Shaping an antibody Fv against a phage terminase small subunit

Our target is a terminase small subunit, or possibly one domain of it, from an unclassified Caudoviricetes phage: MSDLQRIERGHKRAMGWMKNNPGRPMPAHIKRSLNEFHALEELRLQQQDKRALEDWERDPRPVEEKGVPPVPSGRQVVLPPHLAHGMIRALAELNARQEAANG

We start from this antibody Fv, with a heavy and a light variable domain: VH: EVQLVESGGGLVQPGGSLRLSCAASEFTLSNYVMSWVRQAPGKGLEWVSVIIRSRYTAYADSVKGRFTISRDSSKNTLYLQMNSLRAEDTAVYYCAREERNGGFAYWGQGTLVTVSS VL: DIQMTQPPSPLFASVGDRVTITCRASQSIISFLAWYQQKPGKAPKLLIYKAFNLQSGVPSRFSGSGSETEFTLTISSLQPDDFATYYCQQYYRPPLTFGQGTKVEIK

The predicted pose of the binder on its target:
Amino acid sequence: MSDLQRIERGHKRAMGWMKNNPGRPMPAHIKRSLNEFHALEELRLQQQDKRALEDWERDPRPVEEKGVPPVPSGRQVVLPPHLAHGMIRALAELNARQEAANG
Amino acid sequence: EVQLVESGGGLVQPGGSLRLSCAASEFTLSNYVMSWVRQAPGKGLEWVSVIIRSRYTAYADSVKGRFTISRDSSKNTLYLQMNSLRAEDTAVYYCAREERNGGFAYWGQGTLVTVSS
Amino acid sequence: DIQMTQPPSPLFASVGDRVTITCRASQSIISFLAWYQQKPGKAPKLLIYKAFNLQSGVPSRFSGSGSETEFTLTISSLQPDDFATYYCQQYYRPPLTFGQGTKVEIK
Repeated sequence: MSDLQRIERGHKRAMGWMKNNPGRPMPAHIKRSLNEFHALEELRLQQQDKRALEDWERDPRPVEEKGVPPVPSGRQVVLPPHLAHGMIRALAELNARQEAANG
Repeated sequence: EVQLVESGGGLVQPGGSLRLSCAASEFTLSNYVMSWVRQAPGKGLEWVSVIIRSRYTAYADSVKGRFTISRDSSKNTLYLQMNSLRAEDTAVYYCAREERNGGFAYWGQGTLVTVSS
Repeated sequence: DIQMTQPPSPLFASVGDRVTITCRASQSIISFLAWYQQKPGKAPKLLIYKAFNLQSGVPSRFSGSGSETEFTLTISSLQPDDFATYYCQQYYRPPLTFGQGTKVEIK
């Protein structure tokens, strides 16, 4: 099971737990699963923001035509050391899935 | 301790201008995402503007084109230049520091802006 | 723009009650959601960041839950100090937006 599949399965379990336990405090293992999924999503957003800004900067048109620069979210992801490689692999797999869908 | 102190509020006529200041202490303001948030009397919180790092800004649609967020690193101070003021801009204006994980953990005491004939 | 909706205010409760306040986003904000407490004449106080993480110095009776579009703030046993207005706020993308607030009042 890939790192992406593990993270996605953990997210699905967390969503199910929240649906079945409204108003209850989350157990630590549910929080961990959500934190992993959200860290992956934060990395993806960070990558998107960087690419959007680079594309805007490369556009040779005057600012009056191309508009204002895209505003990044400003979030900085701090990867837990024990998860860093897994997150990088999960992001790479997610990007490959997206590229295949667009292709 | 981290402190944010707003100043520059007051009474102004519609169409007028004001500049708000937010002096920061015990941290370097340019290292953080900073926002202005306002609250009209008896109403909820409304985000106004953000400055991210040294150059990225965004504004609520209600103030876009009229308000400008900026900062002066040498004075460790955040600014909000408010032009073409309207009655609906009447509010207490807070400056707030966003934490790395999100959320505004530090707020100033607020400064009141009243726009009235 | 992302709209944040809180149910009608006020919410009446007694000391010792379990209080749950909900917040709904008009589109997914993943977990980029904060909860604030505000008392009259004071700046808001951050309670929860990233949907379910307790801010330092906030009592453990406060907890957050939710992901995507539906979020809750829970006070497990309401204390006298907890009568206040509670706001949710998304920080997924500008423009940042707040819910309209839920005032918790004594029953």

Residues are numbered sequentially along each chain, without an antibody numbering scheme, and those labelled heavy or light belong to the binder. All the structures and binding outcomes here are computed predictions, and none has been measured in an assay.

The site has two parts. One is a largely helical surface, where target H38, E41, E42 and L45 face light CDR-L1, and target M26, K31, L34 and N35 face CDR-L2. The other is a proline-rich loop, target P69 to R75, which meets the heavy chain and light CDR-L3. Each variant is built on, and compared with, the best design so far, which we call the parent sequence.

Variant 1. We begin with heavy Y56→V in CDR-H2, where the tyrosine rests against target L53 and P72. The variant is predicted to associate with the target about as readily as the parent sequence, which we keep. Valine touches target V71 instead, and light F32 loses contact with target L45. A small nonpolar side chain can apparently find a substitute partner along this loop.

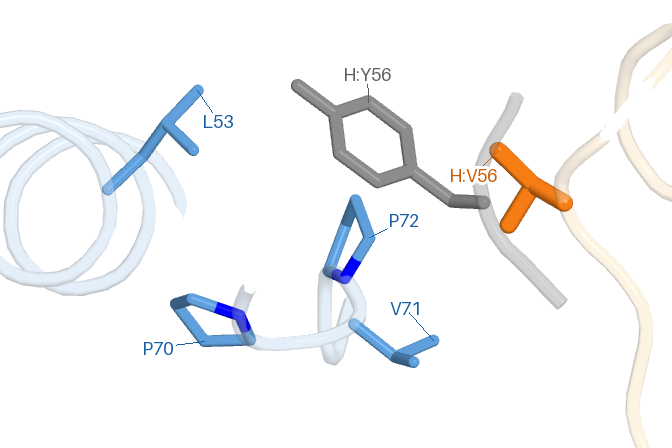
Heavy Y56→V beside target L53, P70, V71 and P72, with the old side chain in gray, the new one in orange and target residues in blue. Here and below, any dashes link polar atoms that lie close in one sampled model; the text goes by what most predictions agree on, which may be fewer bonds.

Variant 2. Next is light Y91→R in CDR-L3. The tyrosine lies against target R75 and also makes a backbone hydrogen bond to it. Predicted binding remains comparable, so the parent sequence stays. Arginine gives up the packing but retains the hydrogen bond, which suggests that the backbone matters more here than the ring.

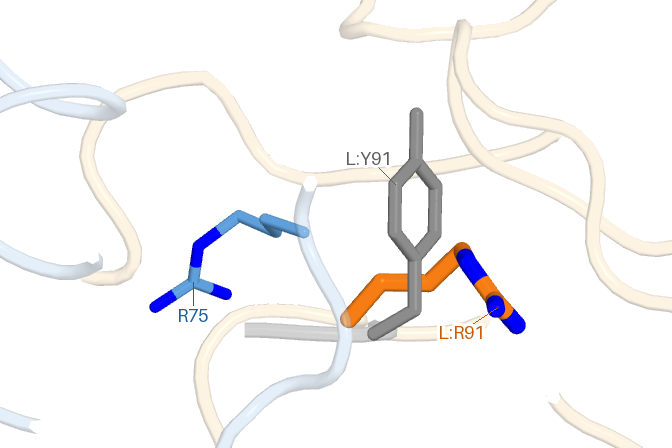
Light Y91→R next to target R75.

Variant 3. Now we pair light S31→E with light F32→W in CDR-L1. The serine sits against target H38 and hydrogen bonds to it, while the phenylalanine covers target E42 and L45. This binder should hold the target far less avidly than the parent sequence, and we drop it. No reliable bound structure emerges. Glutamate may be repelled by target E42, or tryptophan may be too bulky, but we cannot separate the two.

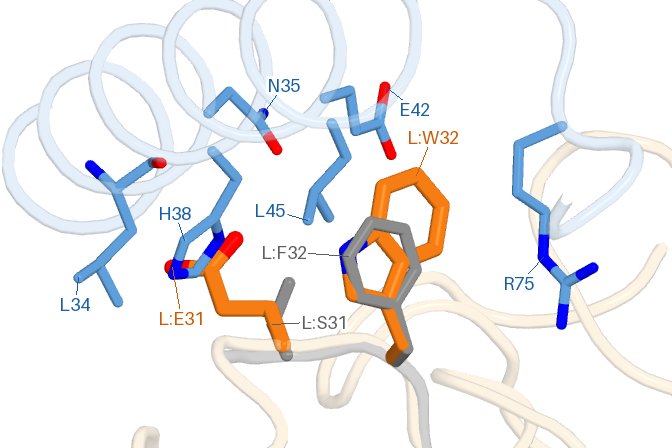
Light S31→E and F32→W laid onto the parent's pose, near target H38, E42, L45 and R75.

Variant 4. Light F52→P changes a CDR-L2 residue that reaches target M26, K31, L34, N35 and H38. Relative to the parent sequence, predicted binding deteriorates sharply, and the substitution is discarded. The model cannot place this binder with confidence. Proline probably fails to cover the broad patch beneath the ring, and it may also distort the loop's backbone.

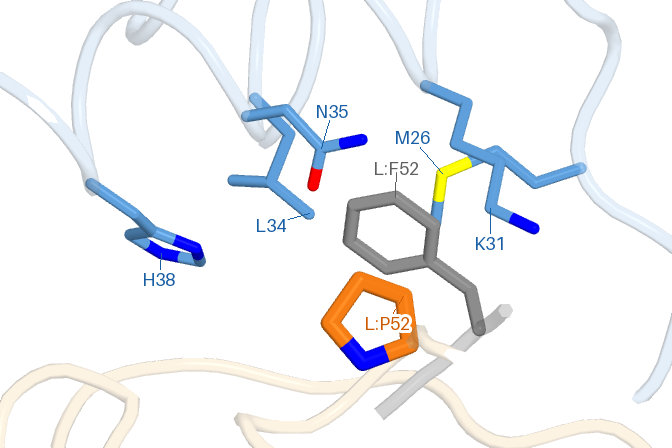
Light F52→P with target M26, K31, L34, N35 and H38.

Variant 5. In CDR-H3, heavy E98→I replaces the glutamate that forms a salt bridge with target R75. When introduced, it severely impairs predicted binding, so we keep the glutamate. We get no trustworthy complex to inspect. The likely problem is that isoleucine offers the arginine neither an opposite charge nor a hydrogen bond acceptor.

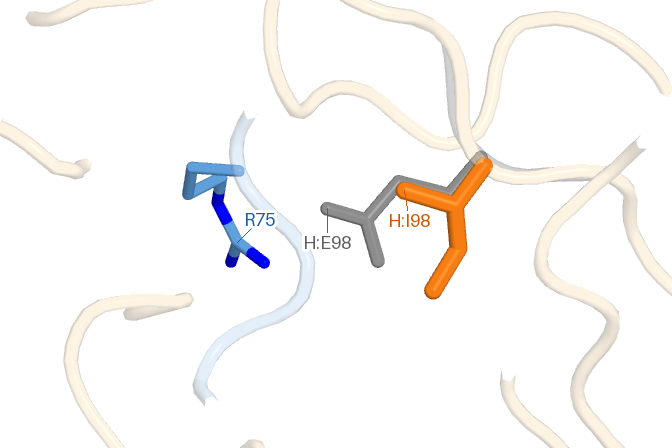
Heavy E98→I superimposed on the parent's pose, beside target R75.

Variant 6. With heavy Y56→L we return to the tyrosine on target L53 and P72. The computed verdict is that binding holds steady, and the parent sequence stands. Leucine reaches both of the same partners. As with valine, nonpolar surface seems sufficient, without an aromatic ring or a hydroxyl.

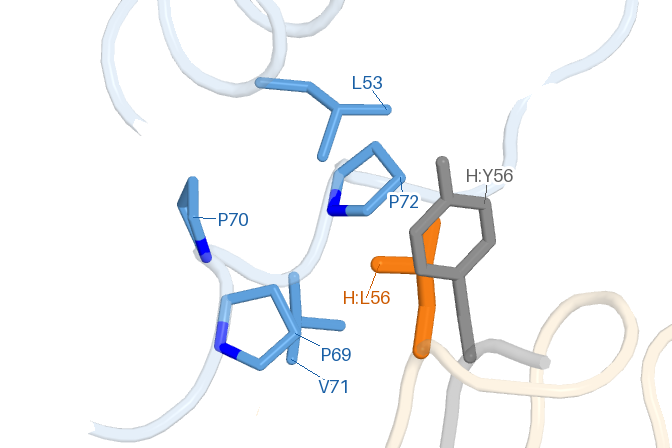
Heavy Y56→L near target L53 and the loop from P69 to P72.

Variant 7. Light Y92→L alters the CDR-L3 residue that leans on target L45. The variant is predicted to associate more readily, and it becomes the parent sequence. Leucine keeps that contact. Elsewhere, light F32 lets go of target L45, and light T74 in the framework meets target G23. An aliphatic side chain may fit the target's leucine more neatly, although the small rearrangement around it could also contribute.

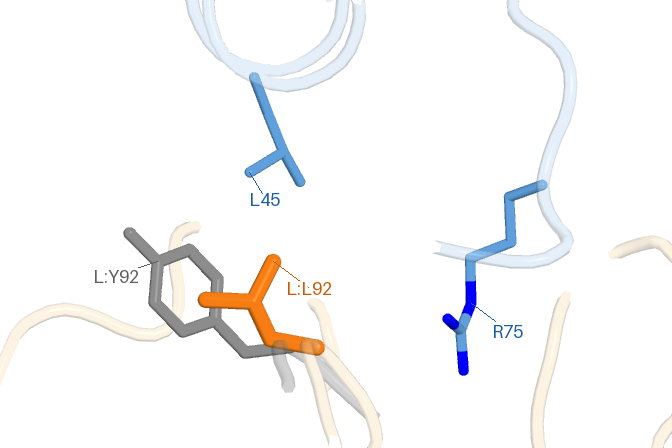
Light Y92→L with target L45 and R75.

Variant 8. Heavy L29→I lies in CDR-H1, where the leucine has no consistent contact with the target. Modelled binding stays much the same, and we do not carry the substitution forward. Isoleucine makes no steady contact either, so this is plausibly just a conservative swap away from the interface.

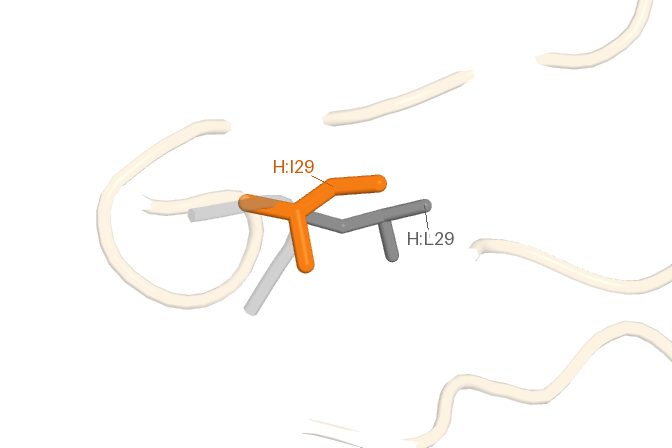
Heavy L29→I, with no target residue close enough to draw.

Variant 9. Light I30→L makes the reverse swap in CDR-L1, where isoleucine nestles against target H38 and E41. This binder is expected to bind less avidly than the parent sequence, so isoleucine stays. Leucine touches the same two residues, but other contacts move. Light E68 picks up target H11, M15 and H38, while light L92 leaves target L45 and light T74 leaves target G23. The different branching may nudge the binder along the helix, though the contacts alone do not settle the cause.

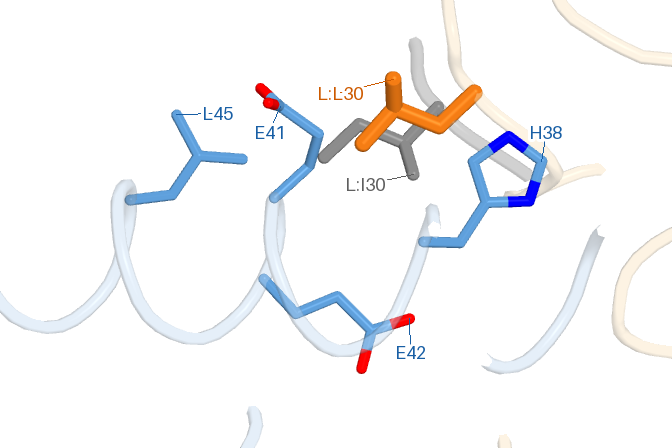
Light I30→L alongside target H38, E41, E42 and L45.

Variant 10. Here we combine light S31→D and light F52→W. In the parent sequence, the serine touches and hydrogen bonds to target H38, and the phenylalanine lies on target M26, K31, L34 and N35. Predicted binding improves, and we carry both substitutions forward. Aspartate preserves both interactions with the histidine, despite sitting near the like charge of target E42. Tryptophan contacts target M26, K31 and N35. A charged hydrogen bond acceptor could help, as could a broader ring, but neither is tested alone. The result also suggests that negative charge at light 31 does not by itself explain variant 3.

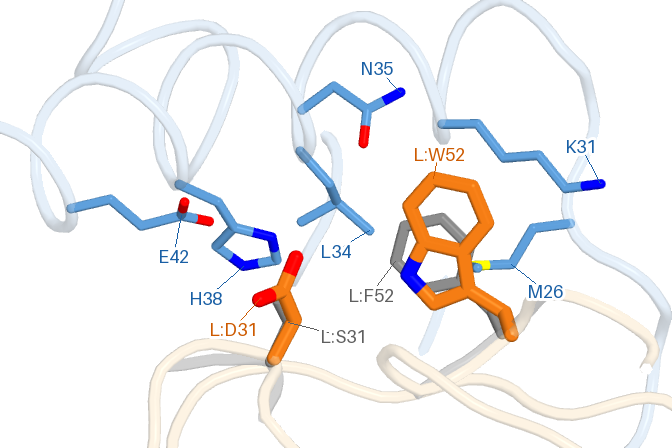
Light S31→D and F52→W among target M26, K31, L34, N35, H38 and E42.

Variant 11. Heavy Y56→L now comes with light F32→Q. At this stage the tyrosine contacts target P69 and V71, and the phenylalanine contacts target E42, G74 and R75. Together the substitutions have no clear effect on predicted binding, and neither is kept. Leucine settles on target V71 and P72, while glutamine only grazes target E42 and R75. Light K50 loses its salt bridge to target E42, but light R93 gains one to target D49, and light W52 trades target N35 for L34 and H38. These gains and losses may roughly cancel.

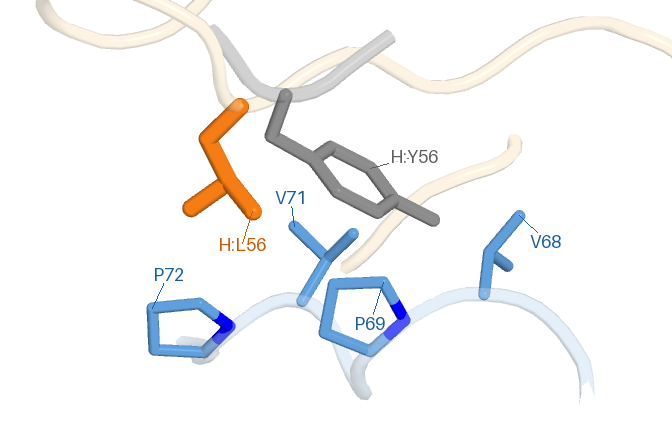
Heavy Y56→L beside target V68, P69, V71 and P72.

Variant 12. Light L96→Y changes a CDR-L3 leucine that makes no lasting contact with the target. The computed verdict is improved binding, and this becomes the parent sequence. Tyrosine only brushes target R75, which hardly explains the gain. Since this position typically lies where the heavy and light domains meet, the ring might help by steadying the loops around that arginine.

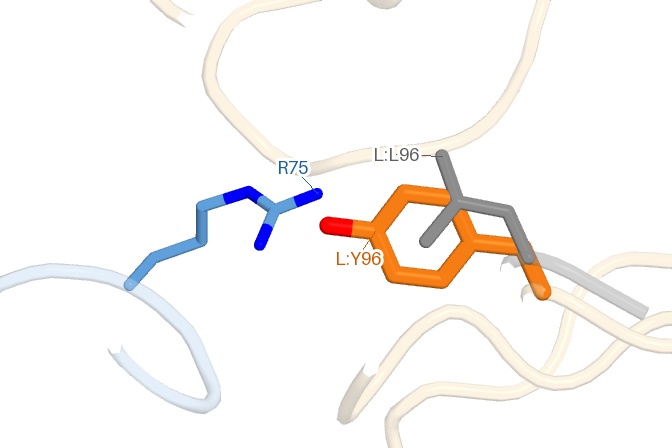
Light L96→Y near target R75.

Variant 13. We next pair heavy Y56→N with light Y91→W. The heavy tyrosine now lies along target P70, V71 and P72, while the light one just skims target R75. The variant is predicted to associate far less readily, and we set it aside. Asparagine makes only faint contact with target P69, P70 and V71. Tryptophan does press against target R75, and light S65 loses target M26. A small polar group may suit the nonpolar loop poorly, or tryptophan may crowd the arginine's surroundings; either could be responsible.

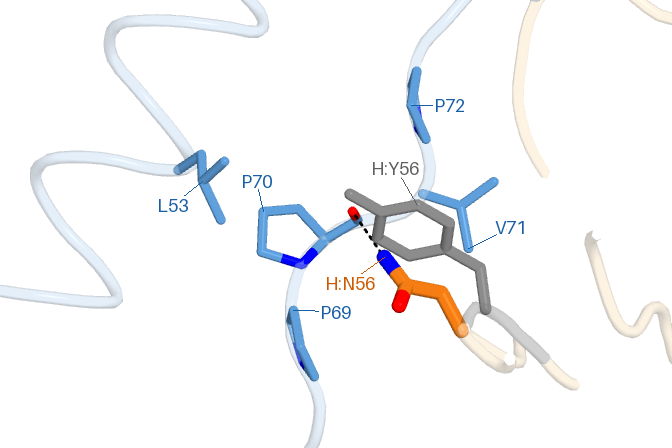
Heavy Y56→N with target L53 and the loop from P69 to P72.

Variant 14. Heavy Y56→W is joined by light K50→P in CDR-L2. The tyrosine again starts on target P70 to P72, and the lysine forms a salt bridge with target E42. Predicted binding remains comparable, so the parent sequence is unchanged. The pose shifts, however, with tryptophan on target L53, V71 and P72 and proline on target H38. The lysine's salt bridge is gone, as is the one between heavy E98 and target R75. New contacts may compensate, including heavy N101 with target E42, light I30 with target F37, and light F32 with target H38.

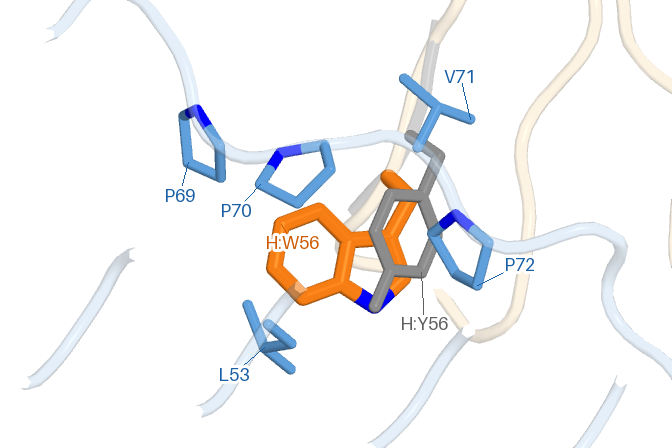
Heavy Y56→W near target L53, P69, P70, V71 and P72.

Variant 15. Heavy E98→Y and light K50→R change the residues that form salt bridges with target R75 and E42, respectively. This binder should bind far less avidly than the parent sequence, and it is not retained. The model finds no dependable docking. Arginine preserves a positive charge while tyrosine removes a negative one, so variant 5 makes heavy 98 the likelier cause, although this pair cannot prove it.

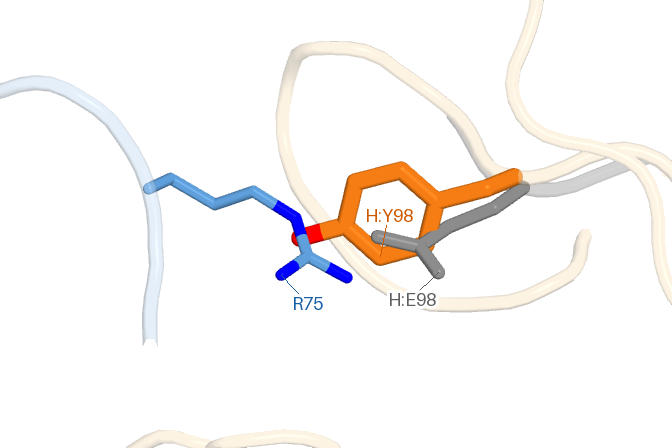
Heavy E98→Y overlaid on the parent's pose, next to target R75.

The best design overall is variant 12, which carries light S31→D, F52→W, Y92→L and L96→Y: VH: EVQLVESGGGLVQPGGSLRLSCAASEFTLSNYVMSWVRQAPGKGLEWVSVIIRSRYTAYADSVKGRFTISRDSSKNTLYLQMNSLRAEDTAVYYCAREERNGGFAYWGQGTLVTVSS VL: DIQMTQPPSPLFASVGDRVTITCRASQSIIDFLAWYQQKPGKAPKLLIYKAWNLQSGVPSRFSGSGSETEFTLTISSLQPDDFATYYCQQYLRPPYTFGQGTKVEIK

It is predicted to bind far better than the starting design, and its modelled interface is moderately confident.

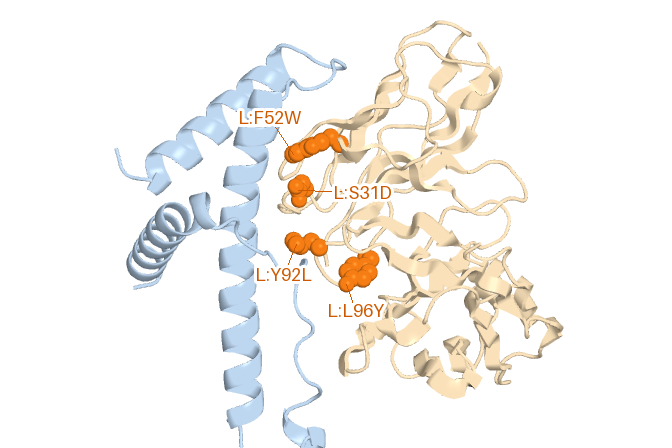
The final complex, with the target in pale blue, the binder in pale orange and the side chains that differ from the start as orange spheres.

So what does this target want from a binder? On its loop, the predictions favor glutamate at heavy 98 opposite target R75, with tyrosine nearby at light 96. Heavy 56 is permissive among hydrophobic side chains, with valine and leucine each tolerated alone and tryptophan tolerated in a pair.

On the helical surface, they favor a large aromatic at light 52 over target M26, K31, L34 and H38, and a short hydrogen bonding residue at light 31 for target H38. Tryptophan and aspartate are the preferred combination there. Isoleucine suits light 30, against target H38 and E41, and leucine suits light 92, against target L45. The salt bridge from light K50 to target E42 appears replaceable when other contacts form.

The predictions argue against removing the acid at heavy 98, putting proline at light 52, or using leucine at light 30. They also disfavor light E31 with light W32, and heavy N56 with light W91, although those warnings apply only to the pairs.